The binder covers a mostly helical surface of its target, an HTH hxlR-type domain-containing protein. Charged side chains near the target's N-terminus border a stretch of leucines, methionines and aromatic rings. All structures and outcomes described here come from computation, not measurement.

The target sequence is: MGDRWKMLIVRDLLERTMRFGELQRSVGHISQKVLTQHLRALEESGLVHREVYAEVPPRVEYSLTELGRTLKPIHDTMAAWGNLYKKEISKA

The starting minibinder, 85 residues long, is: SRIERAVETIAEIVRAEAAELGPGYKQALIVMALAARRLALLAEGRPVRGEEEFRRFISGLSEEEIMEEFRRYFRRRLEALERNR

Co-folded model of the target and the binder:
């Protein structure tokens, strides 16, 4: 599944801790099943942390681990470079 | 292992980041590799030297070879984080 869902989820979690519904709305156009699958893959990879707070009903939050935050420099570099690349293309 | 699983997931994300630029995909990989090397040297307190030589090296690689350089880089970074815990 060389798709963009994991990238989008990580982008959102680089900004703040989020609940499932917040992630689904922010990523957009993703089903609950697909979001669940990718969050589980990210958790099993050690990049995302899932915290369950004992409330009624339980509150579940997702955040990046220290390992997951190693993606921040790559994301920041691509955002900066992408803006420069778009400028070059629009001048052609 | 957990580190290898993380490395492959990170590689998938790096590939997706670069792919958003379409025609600039390989150039995006090269730029990210240069930035990652610079950041790694700075983190180690080492002078950032040899950038032009490294640029020539990485630019001569295929896309898959550049991705393998990213895997090596992230593996090294993740192993260091595990040792410091």

Each step makes one replacement in the binder and compares it with the baseline, the best design so far.

Is the design a worse binder than the baseline after E12->R? No, it is predicted to bind about the same. In helix 1, E12 forms a salt bridge with target K6 but lies near the like-charged target D3. Arginine bridges to D3 instead, apparently an even trade, and the starting design remains the baseline.

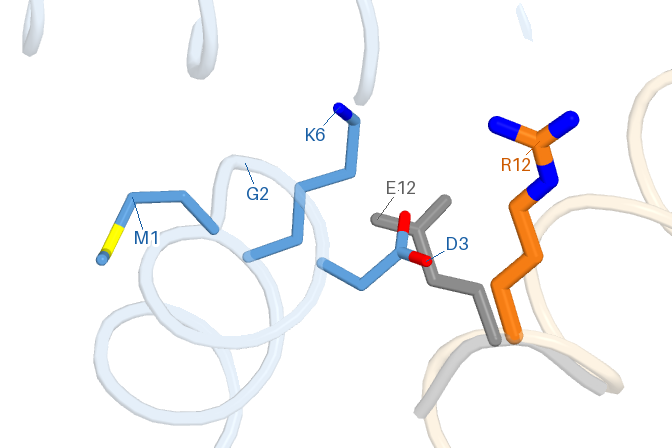
E12->R beside target D3 and K6, with the old side chain gray, the new one orange and target residues blue. Only one of the repeated predictions is pictured each time, with dashes for its possible hydrogen bonds; the text counts only contacts that most of the models share.

Would the E20->H variant outcompete the baseline for the target? Plausibly not; they are modelled as evenly matched. E20, in helix 1, forms salt bridges with target R4 and R11 and rests against target M7. Histidine touches and hydrogen-bonds to R4 alone, while other contacts come and go. The two bridges seem dispensable, though E20 stays.

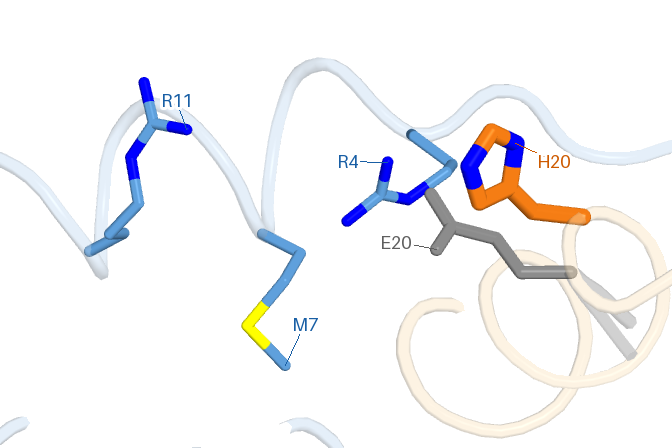
E20->H with target R4, M7 and R11.

Is it true that A28->Y would impair recognition of the target? True, predicted recognition is impaired, and alanine is kept. A28, in helix 2, sits against target M78. The variant cannot be placed reliably on the target, so its contacts are unknown, but a ring may not fit where a methyl group does.

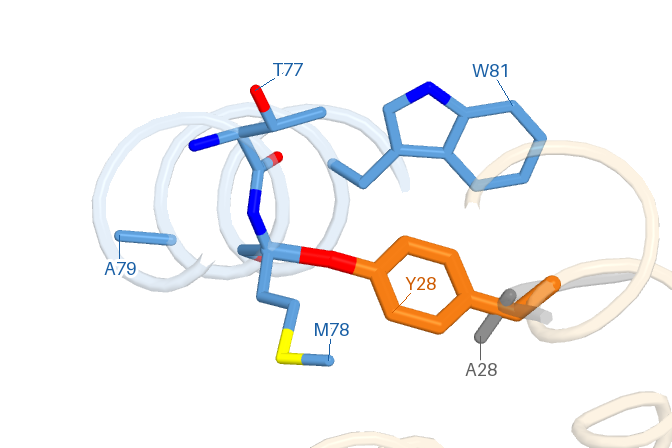
A28->Y with target T77, M78 and W81.

Tighter or looser binding after A28->W? Looser, by prediction, so A28 stays. Again no dependable binding arrangement emerges. Two aromatic replacements faring poorly suggest that room beside target M78 is limited.

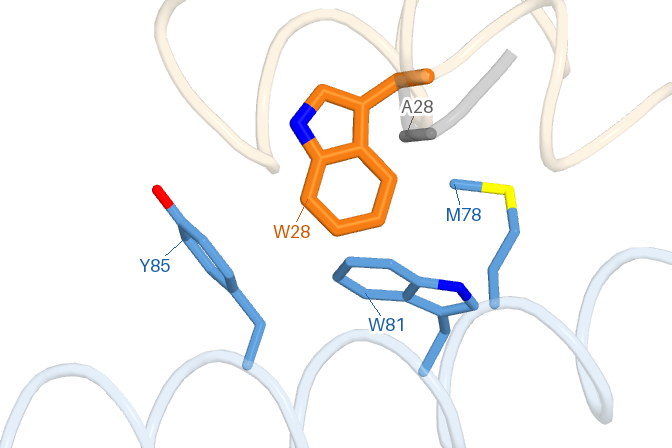
A28->W with target M78, W81 and Y85.

Does E12->Q make a worse binder than the baseline? No, computed binding is about the same, and the baseline stands. Glutamine touches target D3 and gives up the bridge to target K6, while some packing on target M78 and W81 lapses. Removing the charge probably sheds a repulsion along with an attraction.

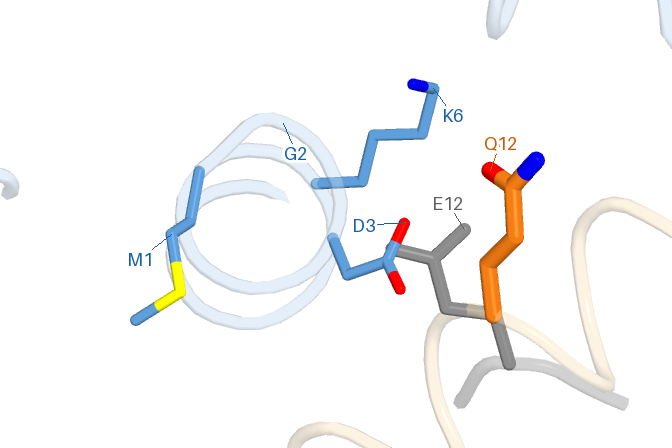
E12->Q with target D3 and K6.

Would the E20->D variant beat the baseline to the target? Plausibly not; the prediction has them level, and E20 stays. The shorter acid still reaches target R4, R11 and M7. Binder G24 loses its backbone hydrogen bond to target Y85, and binder A28 its contact with target M78, at no evident cost.

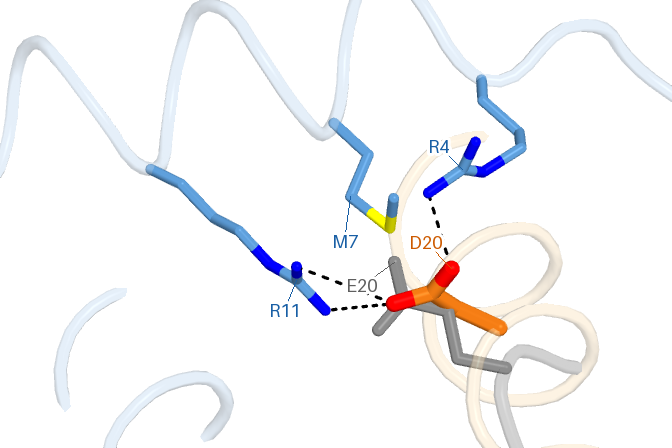
E20->D with target R4, M7 and R11.

R5->K would impair recognition: true or not? Not true; modelled recognition stays steady. R5, early in helix 1, hydrogen-bonds to the backbone of target E44, whereas lysine only grazes target E44 and S45. That bond seems to contribute little, and the baseline is unchanged.

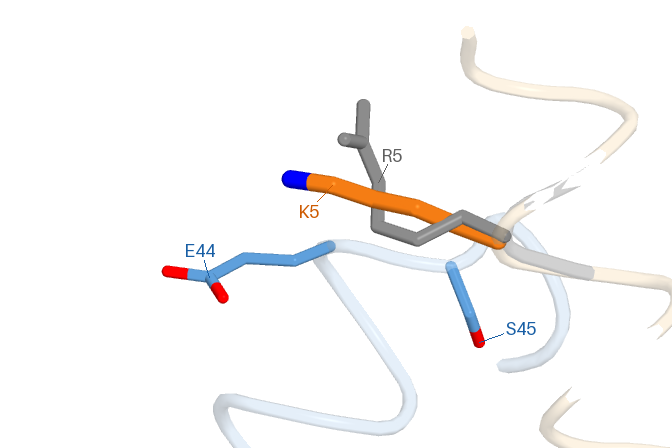
R5->K with target E44 and S45.

Is binding tighter or looser after E82->I? Neither, really, in the prediction. Neither side chain makes lasting contact with the target from this helix 4 position, which probably explains the indifference. E82 is retained.

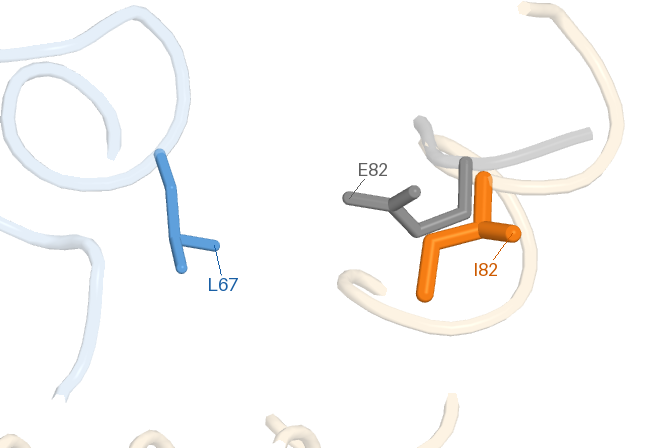
E82->I with target L67.

Is the binder worse than the baseline after E17->Y? No, it is expected to bind about as well. E17, in helix 1, touches target M7, bridges to target R11 and hydrogen-bonds to target H75. Tyrosine instead lies against target M7, I74, H75 and M78, while binder E20 loses its bridge to R11 and binder G24 its bond to target Y85. Added packing may offset the lost polar contacts, and E17 stays.

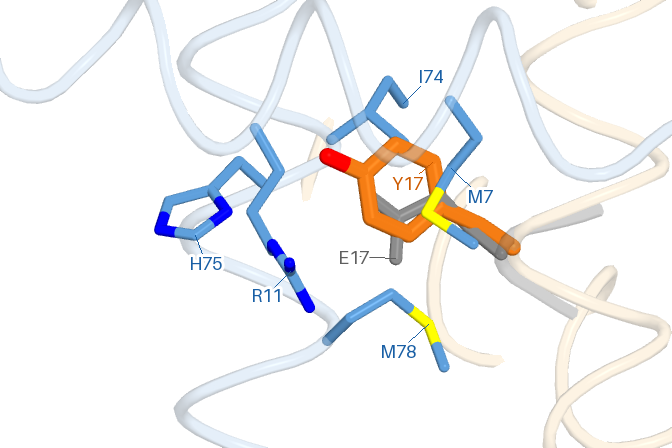
E17->Y with target M7, R11, I74, H75 and M78.

Would the A16->L variant outcompete the baseline? Plausibly not; their predicted binding is alike, so A16 remains. In helix 1, leucine keeps alanine's contact with target M7 and adds target D3, and binder I13 reaches target V10. However, binder E12 lets go of target K6 and binder T9 of target S45, perhaps cancelling the gains.

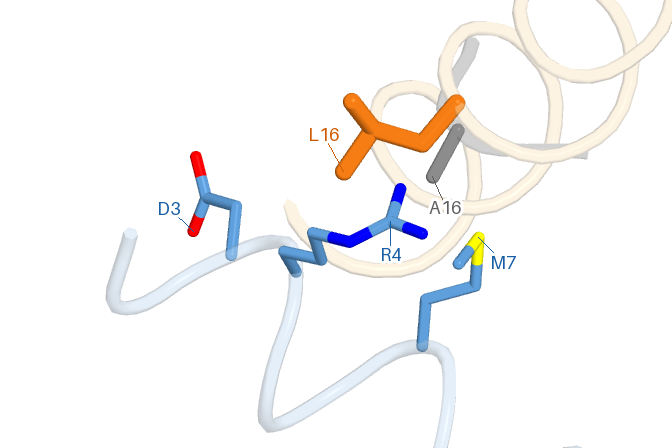
A16->L with target D3, R4 and M7.

Is it true that I13->K would impair recognition? True, and the predicted loss is large, so isoleucine is kept. From the middle of helix 1, I13 nestles among target K6, M7 and L71. The lysine variant has no trustworthy placement. A likely reason is the cost of putting a positive charge in a largely nonpolar site beside another lysine.

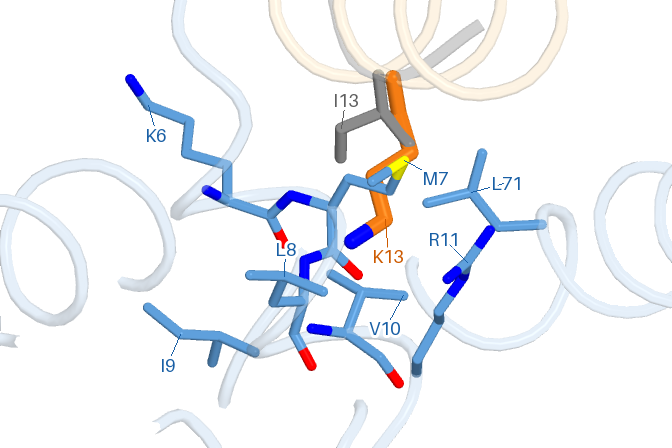
I13->K, laid onto the earlier design's pose, with target K6, M7, V10, R11 and L71.

Tighter or looser after P23->Q? Neither, as computed, and the baseline holds. This loop proline just brushes target Y85, and glutamine finds no consistent partner. Binder Q27 and A28 lose contact with target W81 and M78, respectively, without apparent penalty.

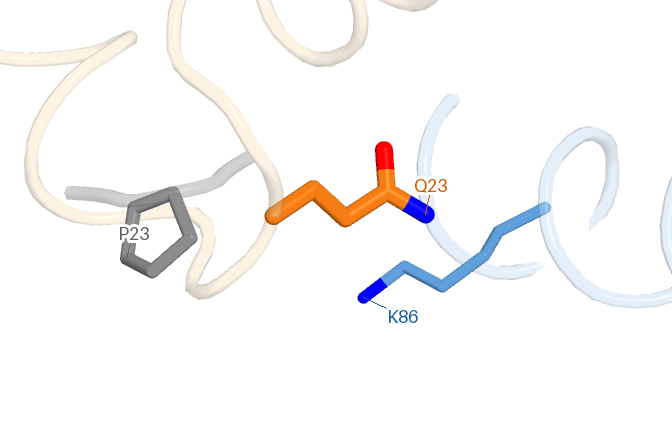
P23->Q near target K86, with the old binder laid onto the new pose.

Does E20->R leave a worse binder than the baseline? Yes, it is predicted to bind worse and is dropped. Its contacts cannot be assigned with confidence, but arginine would face target R4 and R11, glutamate's former partners. Since aspartate and the usually neutral histidine are both tolerated, repulsion is a likelier cause than the missing bridges alone.

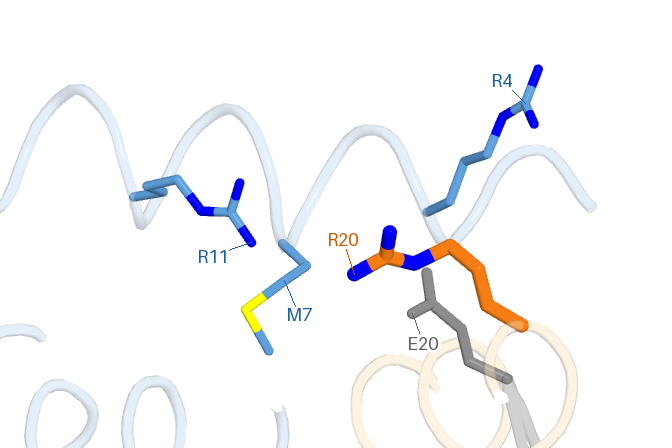
E20->R with target R4, M7 and R11.

Would the L21->M variant outcompete the baseline for the target? Yes, plausibly, and by a wide predicted margin; it becomes the new baseline. L21, at the end of helix 1, lies against target M78, W81, G82 and Y85, and methionine keeps all but M78. Elsewhere, binder A6 gains target L67 as binder L81 loses it, and binder L39 and F70 meet target I74. The local contacts do not explain so large a gain, though a flexible, unbranched side chain may let the whole binder settle better.

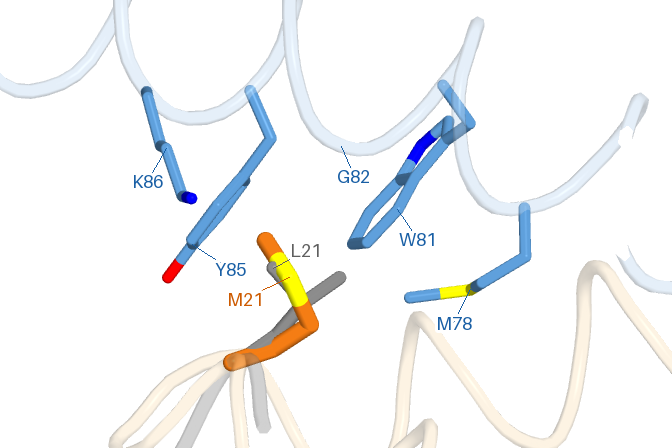
L21->M with target M78, W81, G82, Y85 and K86.

Adding F74->Y to this baseline would impair recognition: true or not? Not true; predicted recognition improves, and Y74 is carried forward with M21. In helix 4, F74 rests on target T70 and I74. Tyrosine preserves that packing and adds hydrogen bonds to target T70 and to the backbone of target T70 and L71. Binder I10 also picks up target L71, and binder E17 target M78. The hydroxyl probably helps by finding polar partners without sacrificing the ring's contacts.

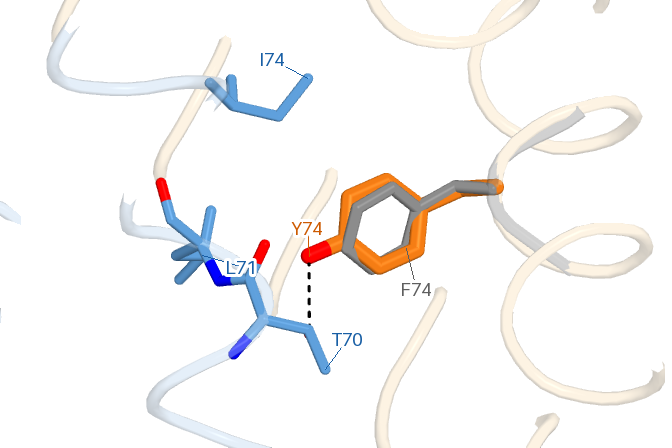
F74->Y with target T70, L71 and I74.

Is binding tighter or looser after E12->F? Neither, really, as modelled, so E12 stays. Phenylalanine leans on target G2 and K6, giving up both the bridge to K6 and the like-charge approach to target D3. With arginine and glutamine also making little difference, this position appears permissive.

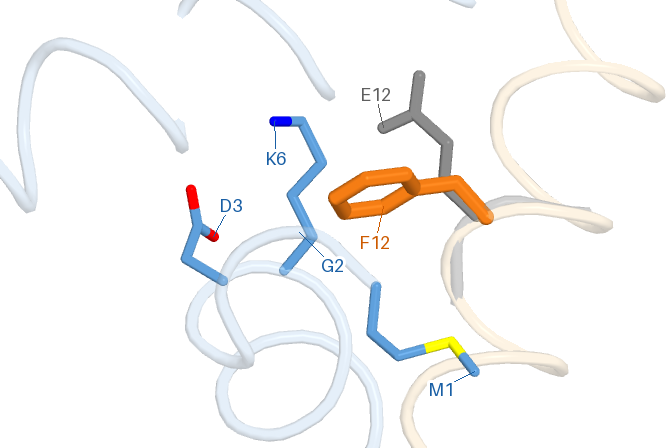
E12->F with target G2, D3 and K6.

The best design overall carries L21->M and F74->Y and is predicted to bind far better than the start. Its sequence is: SRIERAVETIAEIVRAEAAEMGPGYKQALIVMALAARRLALLAEGRPVRGEEEFRRFISGLSEEEIMEEFRRYYRRRLEALERNR

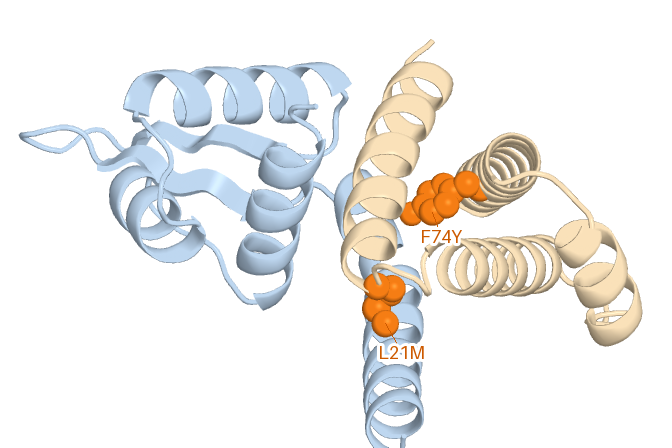
The whole final complex, with the target pale blue, the binder pale orange and the side chains that differ from the start as orange spheres.

The predictions favor a binder that covers the target's nonpolar stretch with closely fitting side chains. Binder T9, I10 and I13 cover target L47, M7 and L71, while binder A28, V31, M32, A35 and L39 follow the target helix from P73 to W81. Among the side chains tried, the binder does best with nonpolar isoleucine at 13, flexible methionine at 21, small alanine at 28 and, at 74, a tyrosine that both packs and hydrogen-bonds. Binder position 20 accepts an acid or histidine opposite the target's arginines, and positions 5, 12, 16, 17, 23 and 82 tolerate the replacements tried without benefiting. The predictions argue against lysine at 13, arginine at 20 and a bulky aromatic ring at 28.